Student: The target is a BetI-type transcriptional repressor C-terminal domain-containing protein from Microbacterium: MTTAADDVLQLGIVERNLDRRELVRMFSIVSAEATDPGHEAHDWLRQRYARVIADYAGAIAADRAAGRIDPPVGDDTALAALVITGWEGVQIRWLADDSDPVAAMSLLLSSALRPRAA

The starting binder is a nanobody: EVQLVESGGGLVQTGGSLRLSCTASGSTDNIDVSGWYRQVPGTQYELVAGILPVGVTAYEDSVKGRFTISRDNAKNTLYLQMNSLKPEDTGMYYCAGFDYFRLIGSWGQGTQVTVSS

Backbone model:
């Protein structure tokens, strides 16, 4: 079973040195435009968020039940949404100023999920 | 896990056409964007074309109007139709799928495209 922290923190370096920046930018731009209900991607985006949030909420619930995390908030769906929203924000910032999305995301995860020492 | 297998490369004359295919197997539901990359000898990898599951596309400027990316979701297959090929299109072409929320990509082994004068 993969933990919620492991899913995000395993932002591995692609084995080939390929720049993922253009694909991330493309997704980010389309996502912002698709907030308009008239956009062709609107319904797809809504469904994608729902699926991702449910998946992460399930992973958070499993981590909590196993004692791997001790979040101060009891609402696992809200925690999942926070993680996903934070992830989008750190990627947009990375695109804009070359900040380290892994470092920023690690801080978010440690603060929000409070992983227990092994 | 997603595994990607490219095919359709080959030798073609300037002005000719090729159609690359990339068949995905495994858990493809988490692929938010797919694309074709190429490596021209002596250069870094570059994104040639990208596509979202809903069909929105983007292209590198030098291929706009000549290349078309498309997707057959029923077959889990990504295509790149390459028309009006030029010698500068010569390179190794890689299919890629990317999970935006995990920043994790899957890559194929590549297929060689060679465009002769």
């Amino acid at each position: 079973m993969t933990t919620a922290a492991d899913d995000v923190l395993q932002l591995g370096i692609v084995e080939r040195n390929l720049d993922r920046r253009e694909l991330v930018r493309m997704f980010s731009i389309v996502s912002a435009e698709a907030t308009d209900p008239g956009h062709e991607a609107h319904d797809w985006l809504r469904q994608r968020y729902a699926r991702v949030i449910a998946d992460y909420a399930g992973a958070i619930a499993a981590d909590r039940a196993a004692g791997r995390i001790d979040p101060p908030v009891g609402d696992d769906t809200a925690l999942a949404a926070l993680v996903i929203t934070g992830w989008e924000g750190v990627q947009i910032r990375w695109l804009a100023d070359d900040s380290d999305p892994v470092a920023a995301m690690s801080l978010l995860l440690s603060s929000a999920l409070r992983p227990r020492a092994a | 896990e997603v595994q990607l297998v490219e095919s359709g490369g080959g030798l073609v004359q300037t002005g000719g056409s090729l159609r690359l295919s990339c068949t995905a197997s495994g858990s493809t539901d988490n692929i938010d964007v797919s694309g074709w990359y190429r490596q021209v000898p002596g250069t870094q990898y570059e994104l040639v074309a990208g596509i979202l599951p809903v069909g929105v596309t983007a292209y590198e400027d030098s291929v706009k109007g000549r290349f078309t990316i498309s997707r057959d979701n029923a077959k889990n297959t990504l295509y790149l139709q390459m028309n009006s090929l030029k010698p500068e299109d010569t390179g190794m072409y890689y299919c890629a799928g990317f999970d935006y929320f995990r920043l994790i990509g899957s890559w194929g082994q590549g297929t060689q495209v060679t465009v002769s004068s």

With each chain numbered sequentially, how does the binder sit?

Tutor: It lies against a mostly helical surface. In CDR3, Y100 and F101 both touch target F27, while D99 joins D32 of CDR1 in forming salt bridges to target R48. CDR2 covers target M26, V30 and W44, and the framework meets target L23. All structures and outcomes here are computed, and no experiment supports them.

Student: What does L103D in CDR3 do?

Tutor: It scores below the starting design. Leucine lies against target R20 and W87, with a backbone hydrogen bond to R20. Aspartate trades these for a salt bridge to target R16 and sits near target D7, which may repel it.

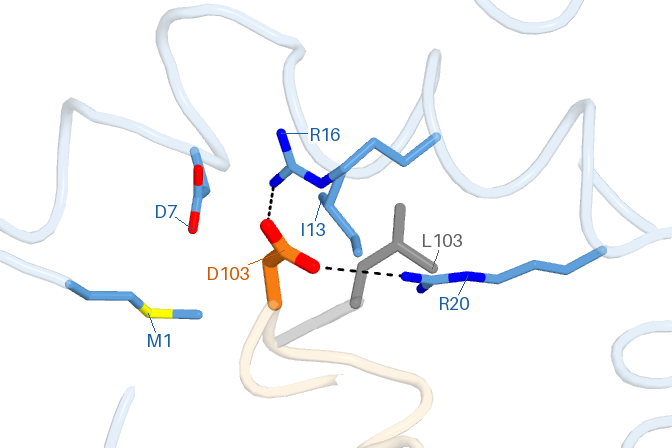
L103D near target D7, R16 and R20, with the old binder laid onto the new pose, the old side chain gray, the new one orange and target residues blue. These views use one predicted model apiece and draw its polar contacts as dashes; the description keeps to bonds found in a majority of the models.

Student: And P53D in CDR2?

Tutor: It scores about level with the start, so proline stays. Aspartate gives up most of proline's contact with target W44, suggesting that this contact contributes little.

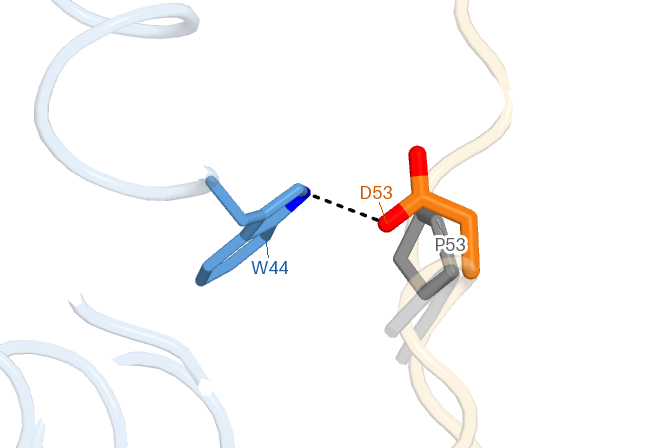
P53D beside target W44.

Student: What about A58S+I104R, in CDR2 and CDR3?

Tutor: The calculation favors this mutant, which becomes the running best. Serine touches target M26 as alanine does. Where isoleucine only grazes target R20, arginine makes a salt bridge to target D7 and a hydrogen bond to Q10. Those look useful, but neither change can be credited alone.

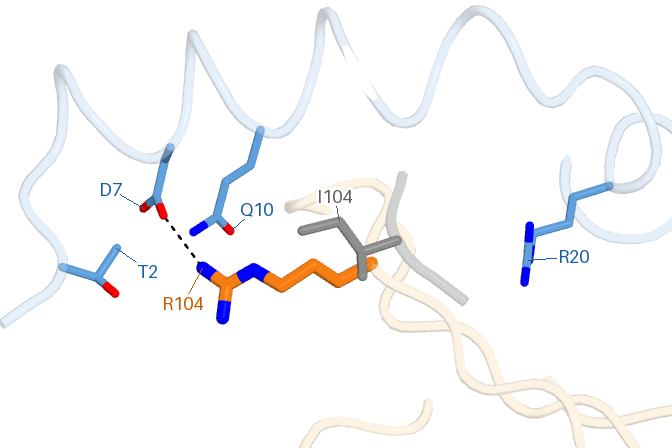
I104R with target D7, Q10 and R20.

Student: What if R104L follows?

Tutor: It roughly ties with the running best, and arginine is kept. Leucine loses both polar contacts and merely brushes target G12, so those bonds seem less important than they look.

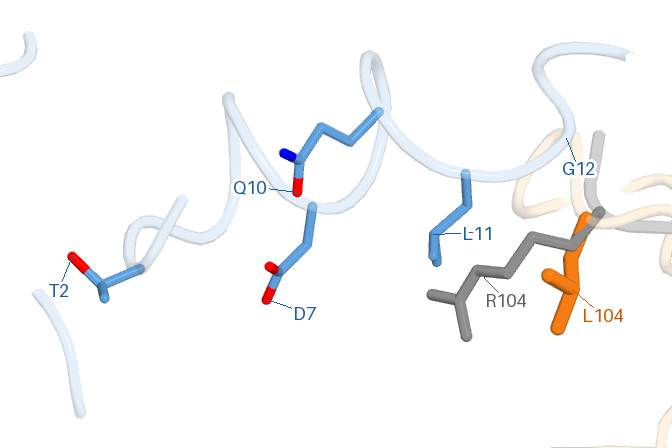
R104L with target D7, Q10 and G12.

Student: How does D32P in CDR1 fare?

Tutor: It scores far below the running best. Aspartate touches target F27 and W44 and pairs with R48. The mutant cannot be placed reliably, so its contacts are unknown. Losing the charge or constraining the backbone could each be responsible.

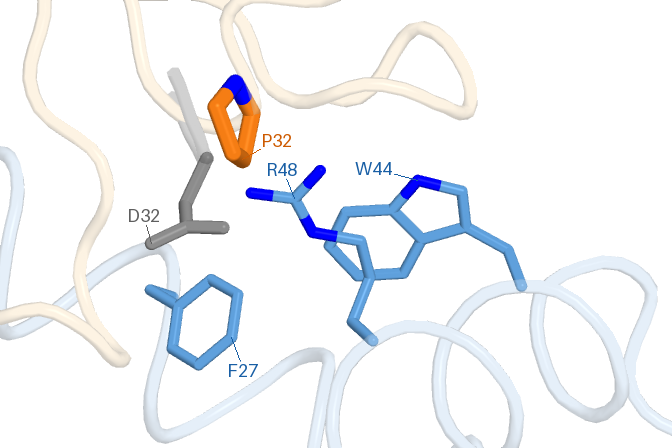
D32P with target F27, W44 and R48.

Student: And Y100R in CDR3?

Tutor: The calculation disfavors it. Arginine keeps hydrogen bonds to target S28 and Q91 and adds a salt bridge to E88, but loses tyrosine's contact with target V24 and its backbone bond to W87. An aromatic ring probably suits this partly nonpolar patch better than a flexible, charged chain.

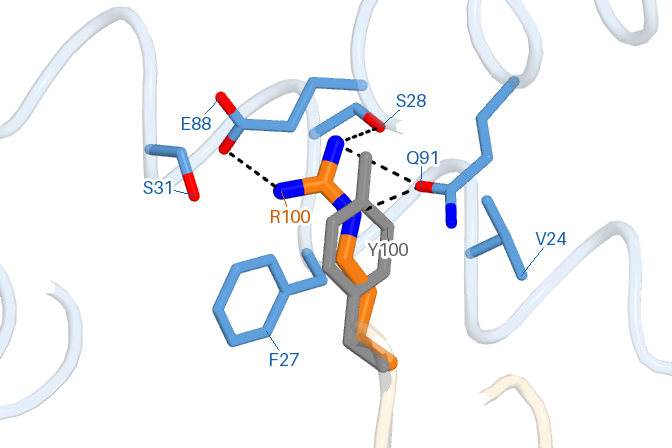
Y100R among target V24, F27, E88 and Q91.

Student: Back at binder position 103, what does L103G do?

Tutor: It scores above the running best and is carried forward. Leucine's packing, here against target L11, V14 and W87, gives way to a backbone hydrogen bond with target R20. Glycine may let the loop settle more comfortably, without the charge that aspartate brings.

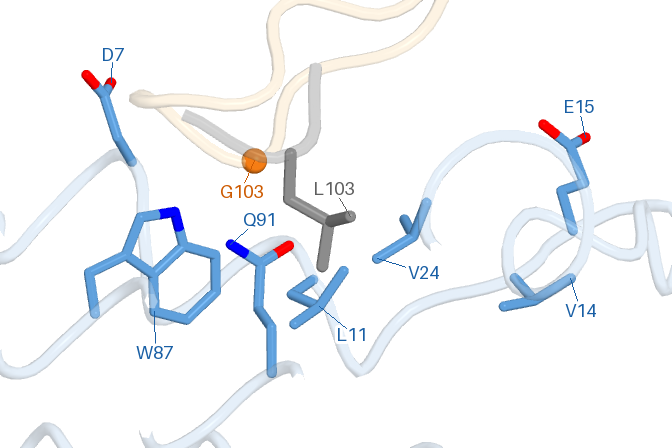
L103G with target L11, V14 and W87.

Student: What happens with N30W in CDR1?

Tutor: This mutant is disfavored. Asparagine's hydrogen bond to target R51 disappears, and tryptophan offers only a backbone bond to target R48. The large ring apparently finds no packing to compensate.

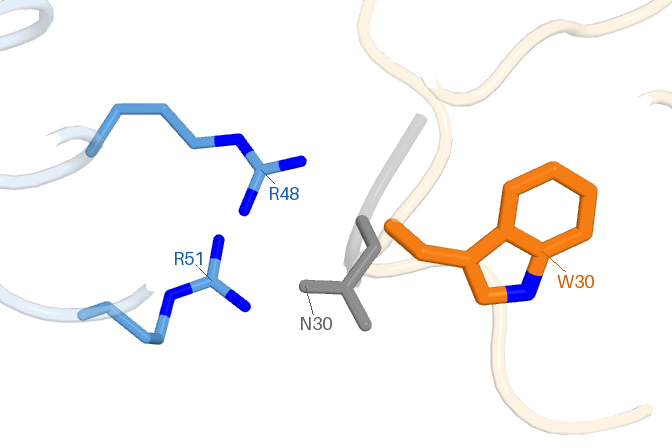
N30W beside target R48 and R51.

Student: And D32N?

Tutor: The calculation strongly disfavors it. Asparagine touches target W44, but lacks aspartate's contact with target F27 and its salt bridge to R48. Since the two side chains are nearly the same size, the negative charge is probably what matters.

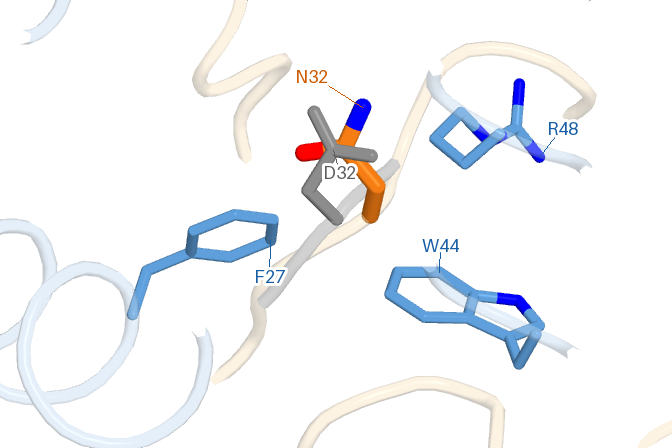
D32N with target F27, W44 and R48.

Student: How about R102G+G103L in CDR3?

Tutor: The pair falls far below the running best. Removing arginine costs salt bridges to target D7 and D55, leaving a backbone bond to R20. The restored leucine touches target L11 and W87, and binder D99 loses its bridge to target R48. Either change could contribute to the drop.

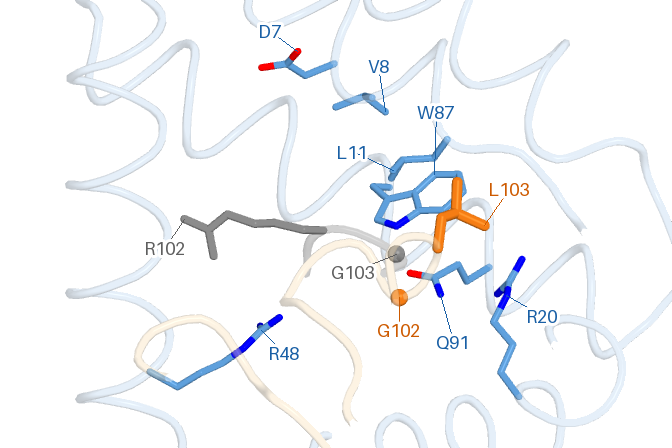
R102G+G103L with target D7, L11, R20 and W87.

Student: What about D32E+F101S?

Tutor: This pair is heavily disfavored too. Glutamate keeps the bridge to target R48 and adds one to R51. Serine hydrogen-bonds to target R48 but cannot replace phenylalanine's packing against target F27, Y49, V52 and I84, and binder D99 again loses its bridge. Emptying that pocket is a plausible cause, although no mutant separates the two changes.

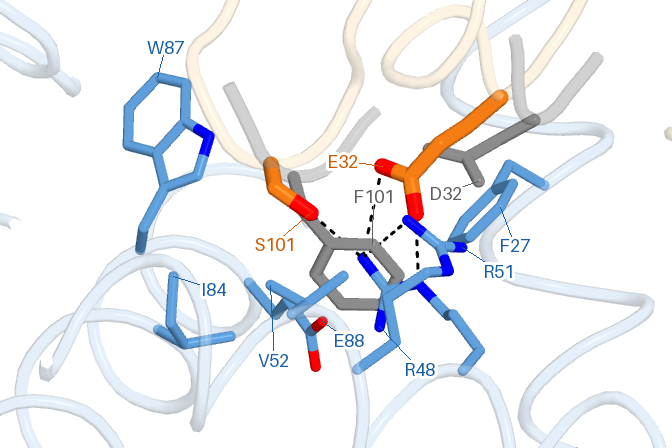
D32E+F101S with target F27, R48, R51, V52 and I84.

Student: What does R102G do alone?

Tutor: It scores below the running best, by less than when paired with G103L. Arginine lies against target Y56 and pairs with D7 and D55, whereas glycine hardly reaches Y56. Those contacts seem to outweigh arginine's closeness to the positive target R48.

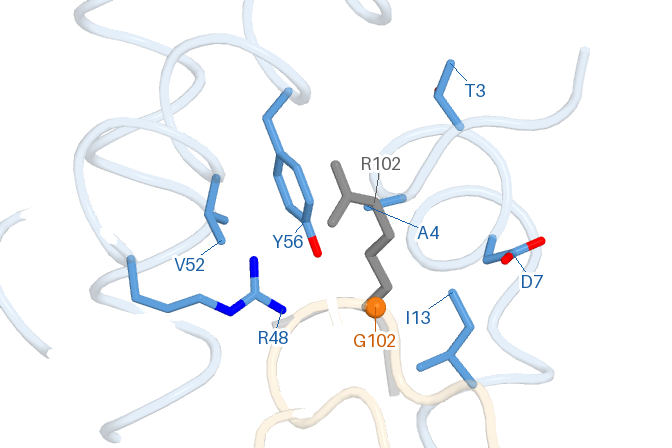
R102G near target D7, R48 and Y56.

Student: And R102S?

Tutor: It is also disfavored. Serine only skims target L11, Y56 and W87 and makes no salt bridges. That points to the missing reach and charge of arginine, more than to glycine's flexibility.

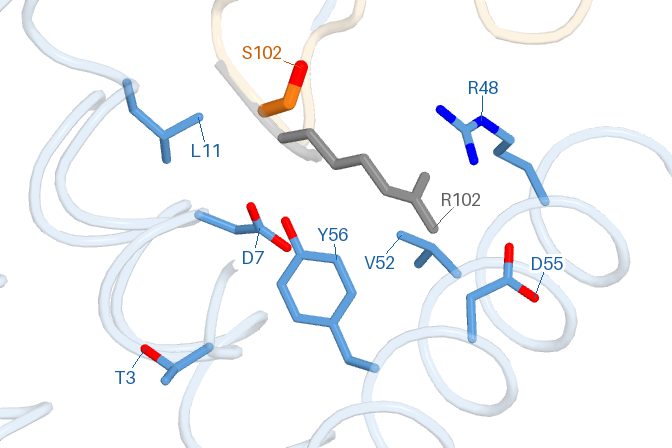
R102S near target D7, D55 and Y56.

Student: How does N30E+V56F, in CDR1 and CDR2, compare?

Tutor: It comes in below the running best. Glutamate loses the hydrogen bond to target R51 and sits near the like charge of target D55. Phenylalanine keeps valine's contacts with target V30 and E40 and adds H39. Repulsion may explain the result, but the added bulk cannot be ruled out.

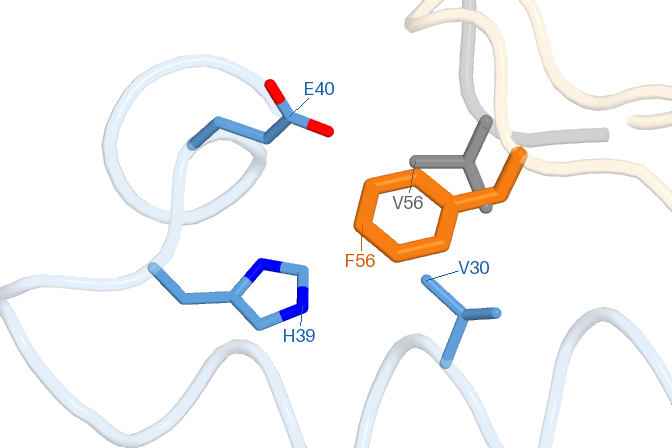
V56F with target V30, H39 and E40.

Student: What of F98L in CDR3?

Tutor: It is favored by the calculation and becomes the running best. Phenylalanine touches target R20 and V24, while leucine touches target L23 and V24. The smaller, branched side chain may fit this nonpolar helix face better. Elsewhere, binder R104 regains its bond to target Q10, and binder R102 loses its bridge to target D55.

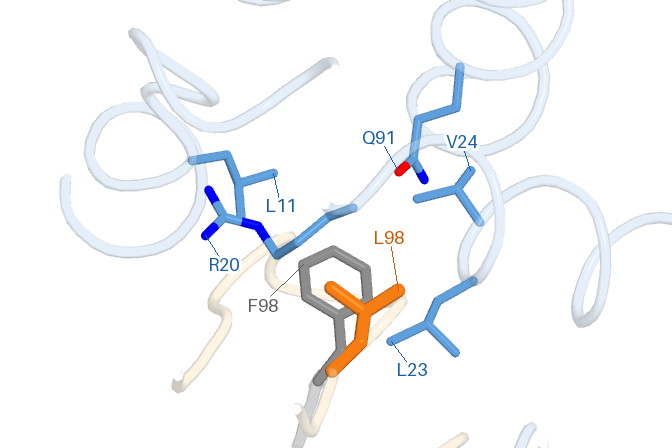
F98L with target R20, L23 and V24.

Student: And R104H?

Tutor: The calculation shows no clear preference, so arginine remains. Histidine keeps the hydrogen bond to target Q10 without the salt bridge to D7, again suggesting that this bridge is dispensable.

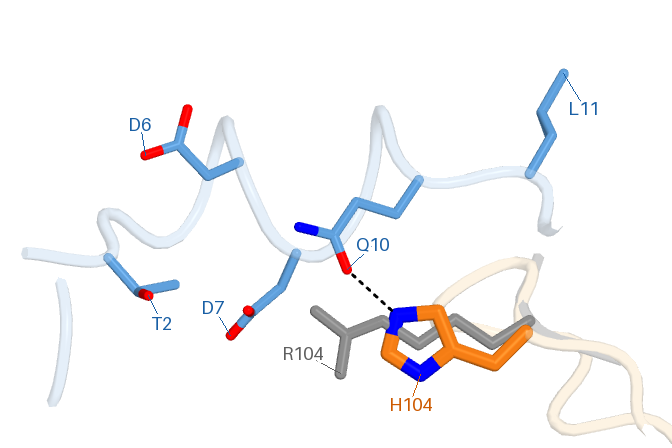
R104H beside target D7 and Q10.

Student: What does L52D in CDR2 do?

Tutor: It scores on a par with the running best and is not kept. Leucine touches target M26, F27 and V30, and aspartate retains only V30. Contacts are both gained and lost elsewhere, and they do not clearly explain why the charge is tolerated.

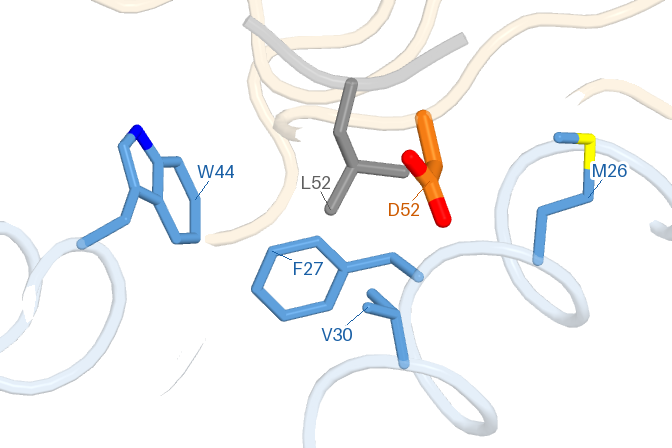
L52D with target M26, F27 and V30.

Student: Which design is best overall?

Tutor: The one carrying A58S+F98L+L103G+I104R, which scores far above the start and has a confidently predicted interface: EVQLVESGGGLVQTGGSLRLSCTASGSTDNIDVSGWYRQVPGTQYELVAGILPVGVTSYEDSVKGRFTISRDNAKNTLYLQMNSLKPEDTGMYYCAGLDYFRGRGSWGQGTQVTVSS

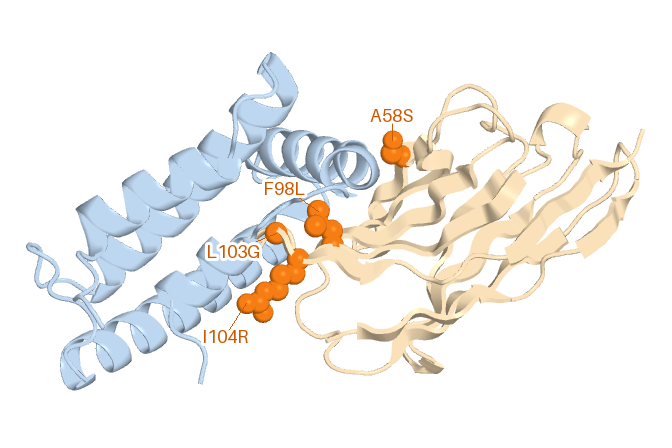
The whole final complex, with the target pale blue, the binder pale orange and side chains that differ from the start as orange spheres.

Student: So what does this target want from a binder?

Tutor: The predictions favor a negative charge at binder position 32 facing target R48, with D99 alongside. In CDR3 they favor an aromatic Y100 against target F27 and a long, positive R102 reaching target D7. F101 probably needs its nonpolar bulk too, though that evidence comes from a double change. Leucine is preferred over phenylalanine at 98, glycine over leucine at 103, and a small polar asparagine over tryptophan at 30. Binder positions 52, 53 and 104 tolerate the changes tried.

The calculation argues against removing the charge at 32, shortening 102, or placing arginine at 100 or aspartate at 103. Those last two each add a salt bridge and still score lower, so a new charge pair has to be weighed against the packing it displaces.